Designing an antibody against an Rrf2 family regulator

The surface this antibody Fv covers is a patch of helices and loops, mixing charged, polar and nonpolar side chains, on an Rrf2 family transcriptional regulator from Spirochaetota. Nothing here has been made or tested; all structures and binding effects are predictions.

Target: MKMKLSTRTRYGLRMLIALAKKFNQGPYQISEISRLEEISEKYLGQISIILRNNGIIESTRGSQGGFYLTKDPALLNLKDIVEILEGDISLVSCSDINGECNRTSQCVTKDIWEEVNNAIKSTLSKYTLQDIVDLSNTKDGEMFYI

Starting design: VH: QVQLQQPGTDLVKPGASVKLSCKASGYTITERAMHWVKQRPGQGLEWIGNIIPRLDITNQNEKFKNKATLTVDKSSSTAYMHLSSLTSEDSAVYYCAITPGNEIYWGQGTTLTVSS VL: DIVMTQSQKFMSTSVGDRVSVTCKASQNIYSDLAWYQQKPGQSPKALIYSASTRASGVPDRFTGSGSGTDFTLTISDVQSEDLTEYFCEQTLDDPRTFGGGTKLEIK

The two are predicted to dock like this:
């Protein structure tokens, strides 16, 4: 049993933080993000498709092209970002087969796992992308890696 | 339309404390970190620190760690900086500022004079 | 702390001239540098973000350049209202730090 975020989610969040730090400063070239975040351009390209399809970022072409956020980072909730990158947030999903608990008498444990899932979503909902940017600029933020 | 409103002047005696205010309008105060900057006459700008209002987390320049305390009253949309044990070295203009993305909005500044 | 140095405190110029204000960082700050203008009795006004991106409403005569440790604010066709003070700021790390300022004066 493992409760961890995918590499796509972790690296996608790092890409979004980099873009948020330069919000409204024009497009941010993939090569510069790749160099700063130490994530391959190929993988950033894959992540960018997901983020563009969900309206989070856009791109421009040309020698001055790159990516930019379509929304103010203060309006981008962390729960929504994680759901876009990870999919449905369900760290524990026992007994979610069409919502039935008739395999055994374990209906009480389903309620417990739903409570845990709701707590995860509630916690993530406390933060915006801008909050994470502001934390990342602190001395304490340098001690936390995504 | 974003505005950071600060009182223009304050006069205090050495050894006293003062609480400088910065009222935010045109945005929701929890959206962005609030920064405070000191400028003494003939000297450059010094970053005092910031507060992340949604999280109530402060980051302060070590130089000001024991001088300044940063708080926010979310209900009144007002940030505060409390300066303690005032000396003539604290006489300066104090600015609040926010940096939403790449635009920077500065308050008008409060001119603090510490004099007997 | 990242030290920002503006080596010239004063620079003389004339209306219509081209002038360059320099700023040097004590370590690589990539392009995380802002330029501000401050007129007497006023709060600072942002001119340039990310070393080269002009802030909204700033005239085209202001341009920023450089990366790494060496940065330049260039003012072409200097106007009388440009004869004031300019500061750089590194925006990479806390504590944010500022250059000491450069005042443009009439020749």
């Amino acid at each position: 049993m493992k409760m961890k975020l995918s590499t796509r989610t972790r690296y996608g969040l790092r890409m979004l933080i980099a873009l948020a730090k330069k919000f409204n400063q024009g497009p941010y070239q993939i090569s510069e993000i790749s160099r700063l975040e130490e994530i391959s351009e190929k993988y950033l390209g894959q992540i960018s498709i997901i983020l563009r399809n969900n309206g989070i970022i856009e791109s421009t072409r040309g020698s001055q092209g790159g990516f930019y956020l379509t929304k103010d980072p203060a309006l981008l909730n962390l729960k929504d970002i994680v759901e876009i990158l990870e999919g449905d947030i369900s760290l524990v999903s026992c007994s979610d087969i069409n919502g039935e608990c008739n395999r055994t008498s374990q209906c009480v444990t389903k309620d417990i796992w739903e409570e845990v899932n709701n707590a995860i979503k509630s916690t993530l909902s406390k933060y915006t992308l801008q909050d994470i940017v502001d934390l990342s600029n602190t001395k304490d933020g340098e001690m936390f890696y995504i | 339309q974003v505005q950071l409103q600060q009182p223009g002047t304050d006069l205090v005696k050495p050894g006293a404390s003062v609480k400088l205010s910065c009222k935010a309008s045109g945005y929701t105060i929890t959206e962005r970190a609030m920064h405070w900057v000191k400028q003494r006459p003939g000297q450059g700008l010094e970053w005092i620190g910031n507060i992340i209002p949604r999280l109530d987390i402060t980051n302060q320049n070590e130089k000001f760690k024991n001088k300044a305390t940063l708080t926010v009253d979310k209900s009144s949309s007002t940030a505060y900086m409390h300066l303690s044990s005032l000396t003539s070295e604290d006489s300066a203009v104090y600015y609040c500022a926010i940096t939403p993305g790449n635009e920077i909005y500065w308050g008008q500044g409060t001119t603090l004079t510490v004099s007997s | 702390d990242i030290v920002m140095t503006q080596s010239q405190k004063f620079m003389s110029t004339s209306v219509g001239d081209r002038v360059s204000v320099t700023c040097k960082a004590s370590q690589n700050i990539y392009s995380d540098l802002a330029w501000y203008q401050q007129k007497p009795g006023q709060s600072p006004k942002a001119l340039i973000y990310s070393a080269s991106t002009r802030a909204s409403g700033v005239p085209d005569r202001f341009t920023g350049s450089g990366s790494g440790t060496d940065f330049t604010l260039t003012i072409s066709d200097v106007q009388s209202e440009d004869l004031t003070e300019y500061f750089c700021e590194q925006t990479l790390d806390d504590p944010r730090t500022f250059g000491g300022g450069t005042k443009l004066e009439i020749k």

Binder residues are marked heavy or light, and unmarked residues belong to the target. Numbering runs sequentially along each chain. Each mutant is built from, and compared with, the best design so far.

1. Problem: Heavy E31 rests on A74, heavy G101 grazes F23, and light D94 lies against N137 and T138, bonding backbone to backbone with N137. Would you keep a mutant with heavy E31N, heavy G101D and light D94F? Solution: Drop it; predicted binding suffers greatly. No reliable pose emerges, so the cause is unclear.

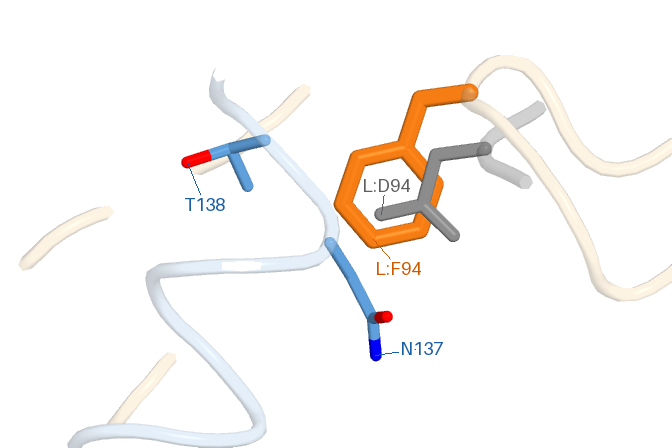
Light D94F beside N137 and T138, with the old side chain gray, the new one orange and target residues blue. Each close-up shows one of several predicted models, with close polar atoms joined by dashes; the text follows the consensus of the predictions, so the two can differ.

2. Problem: Heavy N102 touches N24 and Q25 and hydrogen-bonds to the N24 backbone, while light D94 holds N137 and T138. How would you rate heavy N102H with light D94Q for affinity? Solution: Strongly negative, by prediction. The mutant has no dependable placement. Histidine may crowd the target loop, though either edit could be responsible.

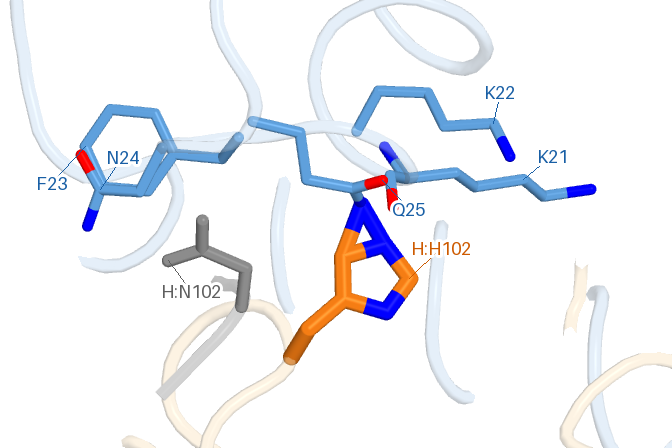
Heavy N102H near F23, N24 and Q25.

3. Problem: Heavy T30 brushes D131, and heavy I52 sits against D134 and L135. Will heavy T30D and I52Y let the binder engage more strongly? Solution: No, far less strongly, as modelled. The pose becomes uncertain. The new aspartate might repel D131, or tyrosine might overfill the isoleucine's space.

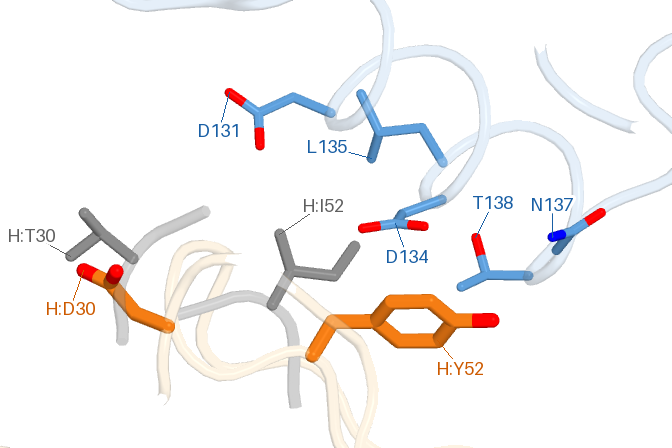
Heavy I52Y and T30D near D131, D134 and L135.

4. Problem: Heavy A33 nestles against D134 and hydrogen-bonds to it through its own backbone, light Y30 leans on L36, and light D94 meets N137 and T138. Are heavy A33M, light Y30F and light D94T harmful or helpful? Solution: Very harmful, the prediction suggests. No convincing complex forms. Methionine may be too large for so close an approach to D134.

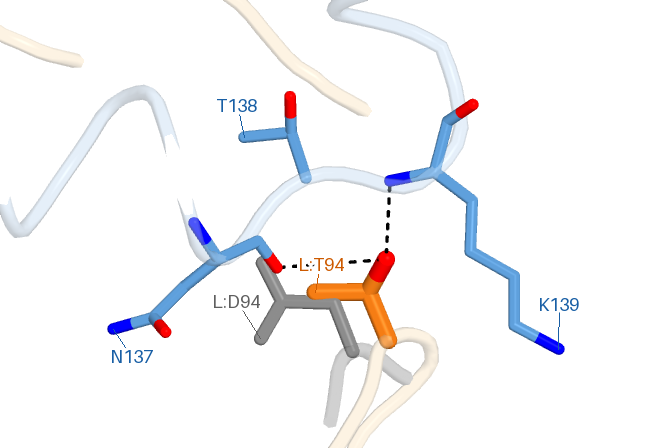
Light D94T near N137, T138 and K139.

5. Problem: Heavy L55 touches Y127 and L135, heavy I57 also touches L135, and light D32 forms a salt bridge with K22. Would you keep heavy L55I, heavy I57W and light D32T? Solution: Drop them; computed binding falls sharply. The binder cannot be placed with certainty. Threonine cannot make the salt bridge, and the other edits may disturb the nonpolar fit.

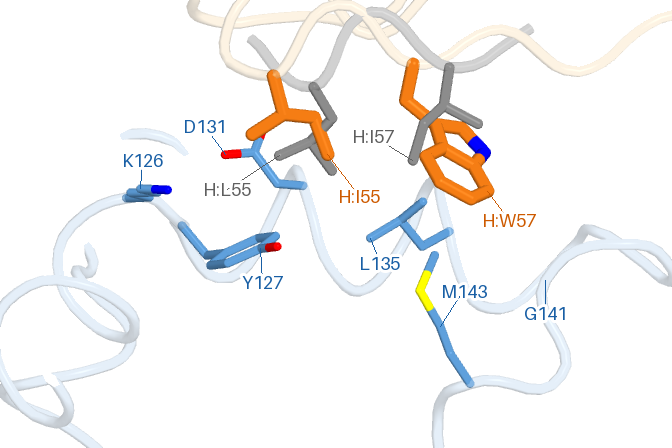
Heavy L55I and I57W around Y127 and L135.

6. Problem: Heavy R32 pairs with the negative charge of D72, and heavy N102 lies along N24 and Q25. Do you rate heavy R32Y with N102D positive, negative or null? Solution: Strongly negative for predicted affinity. There is no trustworthy pose, but tyrosine cannot supply arginine's charge, which plausibly contributes.

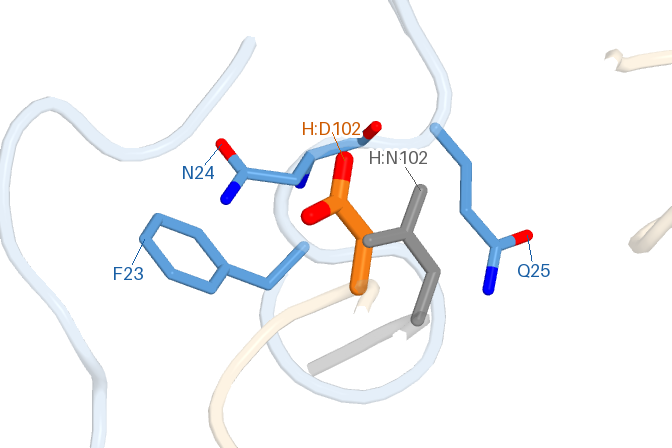
Heavy N102D, laid onto the earlier design's pose, near F23, N24 and Q25.

7. Problem: Heavy I57 rests on L135, and heavy N102 bonds to the N24 backbone. Will heavy I57Y and N102G let the binder engage more strongly? Solution: Yes, it is predicted to, and both edits carry forward. Heavy Y57 keeps L135 and reaches D140, adding a hydrogen bond, while the heavy G102 backbone bonds to Q25. Tyrosine offers both a ring and a hydroxyl, and glycine may let the loops fit more closely. Their shares cannot be separated.

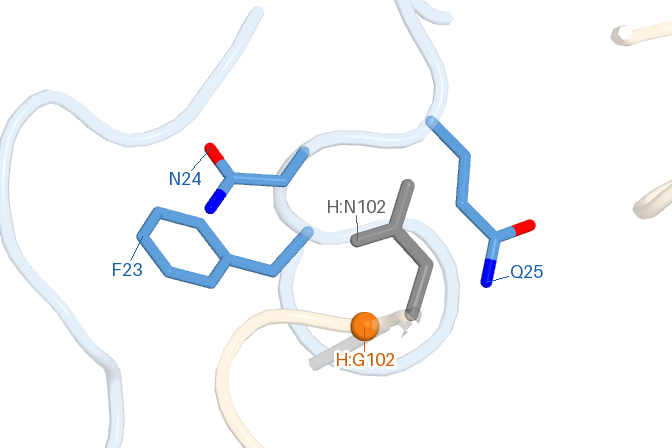
Heavy N102G near F23, N24 and Q25.

8. Problem: Heavy A33 lies against D134, and light S50 hydrogen-bonds to K22 and Q25. Are heavy A33T and light S50T harmful or helpful? Solution: Very harmful, according to the model. The placement is unresolved. Both mutants that enlarge heavy A33 fare badly, hinting at limited room, though neither changes it alone.

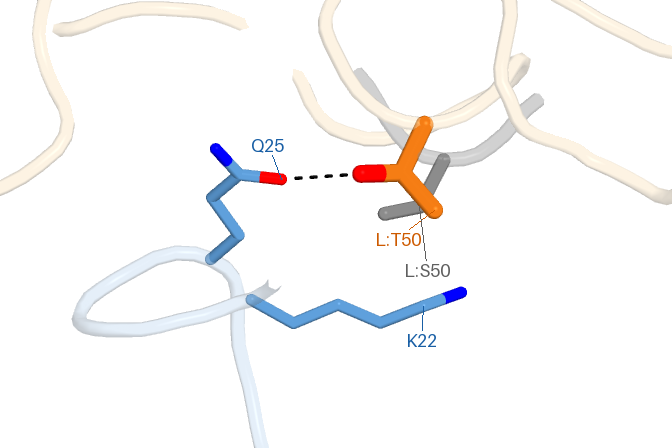
Light S50T near K22 and Q25.

9. Problem: Heavy R54 lies against D131 in a salt bridge, and light D94 contacts N137 and T138. Would you keep heavy R54Y with light D94Q? Solution: Drop them; expected binding suffers badly. No clear pose results. Losing the partner of D131 is a plausible cause, but light D94Q also appears in an earlier poor mutant.

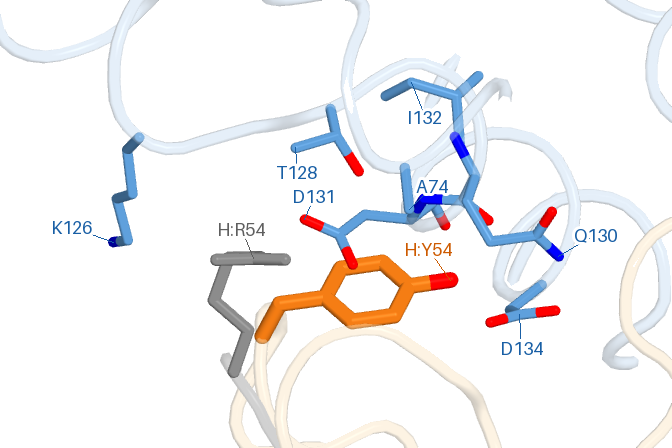
Heavy R54Y, laid onto the earlier design's pose, near Q130, D131 and D134.

10. Problem: Heavy R32 pairs with D72, the heavy G102 backbone bonds to Q25, and light T53 touches Q25 and bonds to its backbone. How do you rate heavy R32Y, heavy G102N and light T53N? Solution: Strongly negative for computed affinity. The binder finds no settled position. Asparagine at heavy 102 is compatible with the starting pose, so suspicion falls more on the other edits, including the repeated loss of arginine.

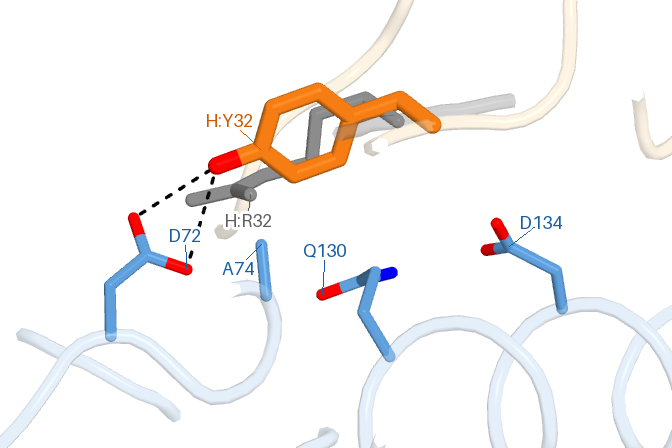
Heavy R32Y near D72, Q130 and D134.

11. Problem: Heavy I52 covers D134 and L135, and heavy L55 covers Y127 and L135. Will heavy I52V and L55I let the binder engage more strongly? Solution: No, less strongly, by prediction. Both keep their partners, and heavy R32 even gains a hydrogen bond to Q130. The contacts do not explain the loss; perhaps the smaller valine or differently branched isoleucine fits less snugly.

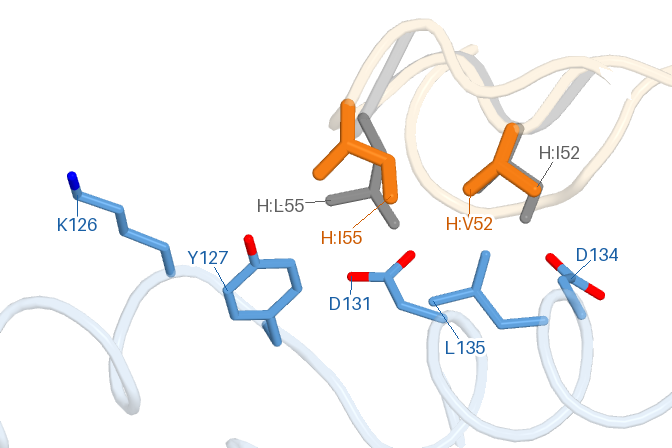
Heavy L55I and I52V near Y127, D134 and L135.

12. Problem: Heavy E31 rests on A74, and light Y49, a framework residue, rests on Q25. Are heavy E31D and light Y49N harmful or helpful? Solution: Helpful, as modelled, and both join the best design so far. Heavy D31 keeps its charge and its A74 contact, while light N49 only skims Q25. No added contact accounts for the gain, but the ring seems dispensable.

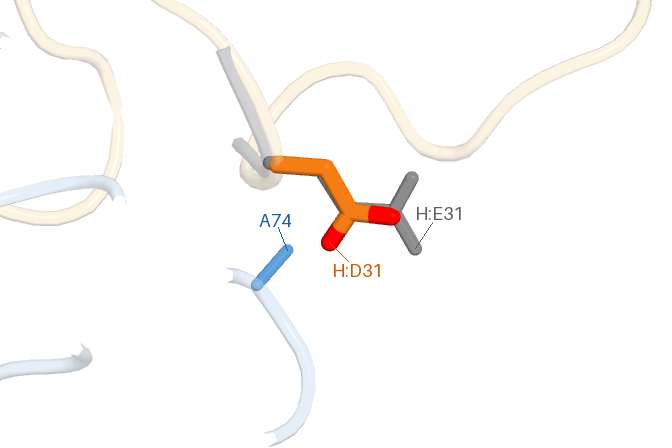
Heavy E31D beside A74.

13. Problem: Heavy T30 grazes D131, and light D94 holds N137 and T138. Would you keep heavy T30Y with light D94S? Solution: Drop them; predicted binding is much poorer. Heavy Y30 still only grazes D131, and light S94 loses both partners, merely brushing K139. Heavy Y57 touches D140, but light D93 now lies near the like-charged E142. The lost backbone bond and this repulsion may both contribute.

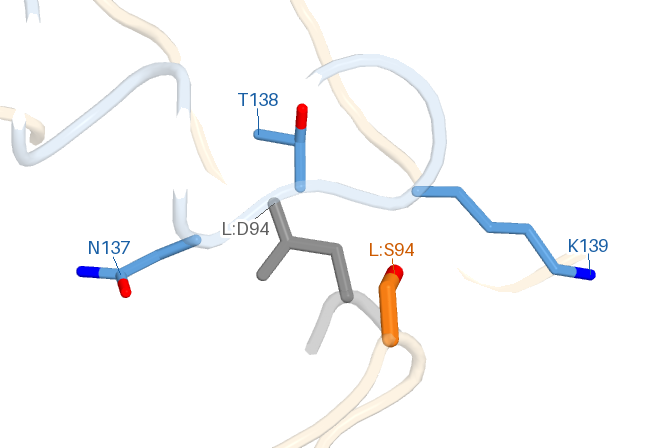
Light D94S near N137, T138 and K139.

14. Problem: Light T53 touches Q25, and light D94 sits against N137 and T138. How would you rate light T53L with D94N? Solution: Negative for predicted affinity. Light L53 still touches Q25. Light N94 keeps the backbone pairing with N137 and adds another hydrogen bond there, but loses T138. That loss, the missing charge, or leucine beside a polar residue could outweigh the extra bond.

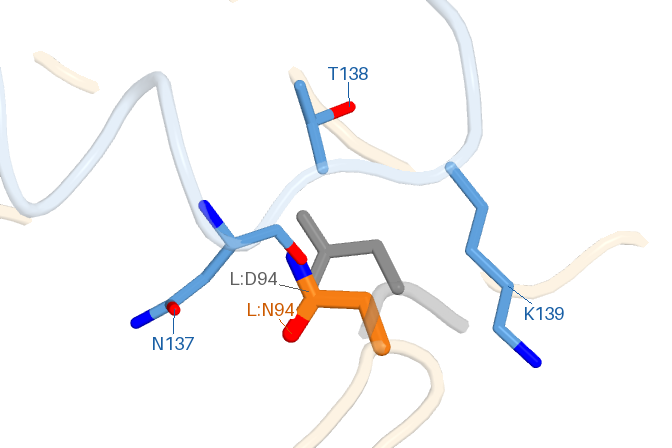
Light D94N near N137, T138 and K139.

15. Problem: Heavy P100 has no lasting target contact, light S50 hydrogen-bonds to K22 and Q25, and light D94 meets N137 and T138. Will heavy P100V, light S50F and light D94E let the binder engage more strongly? Solution: Yes, the model expects so, and all three are kept. Light F50 trades hydrogen bonds for packing against K22, perhaps along the lysine's nonpolar stem. Light E94 preserves the charge and both partners, and the heavy G102 backbone regains its bond to Q25. Heavy V100 makes no steady contact, so any effect is probably indirect. No single edit can take the credit.

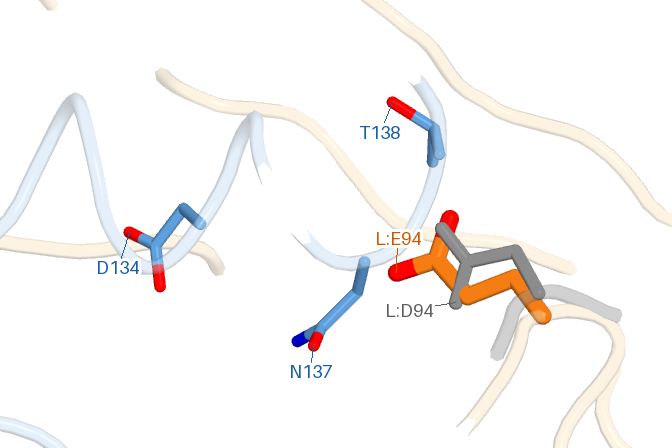
Light D94E near D134, N137 and T138.

This last mutant is the best overall, predicted to be far better than the start and to form a well-defined interface. It carries heavy E31D, I57Y, P100V and N102G, plus light Y49N, S50F and D94E.

Final design: VH: QVQLQQPGTDLVKPGASVKLSCKASGYTITDRAMHWVKQRPGQGLEWIGNIIPRLDYTNQNEKFKNKATLTVDKSSSTAYMHLSSLTSEDSAVYYCAITVGGEIYWGQGTTLTVSS VL: DIVMTQSQKFMSTSVGDRVSVTCKASQNIYSDLAWYQQKPGQSPKALINFASTRASGVPDRFTGSGSGTDFTLTISDVQSEDLTEYFCEQTLDEPRTFGGGTKLEIK

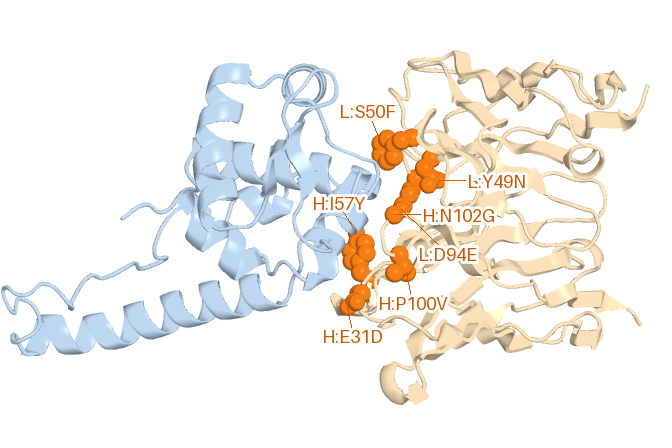
The whole final complex, with the target pale blue, the binder pale orange and side chains that differ from the start as orange spheres.

What does this target want? Because edits always come in groups, the lessons are inferences. The predictions favor arginines at heavy 32 and 54 to pair with D72 and D131, and a small alanine at heavy 33, whose backbone bonds to D134. Around L135 they favor isoleucine at heavy 52, leucine at heavy 55 and tyrosine at heavy 57, whose bond to D140 does not persist in the final design. Glycines at heavy 101 and 102 offer backbone bonds to N24 and Q25.

On the light chain, the predictions favor aromatic rings at light 30 and 50, against L36 and K22, and an acidic residue at light 94 that touches T138 while its backbone pairs with N137. They argue against removing either arginine, enlarging heavy 33, reshaping heavy 52 and 55, or making light 94 neutral.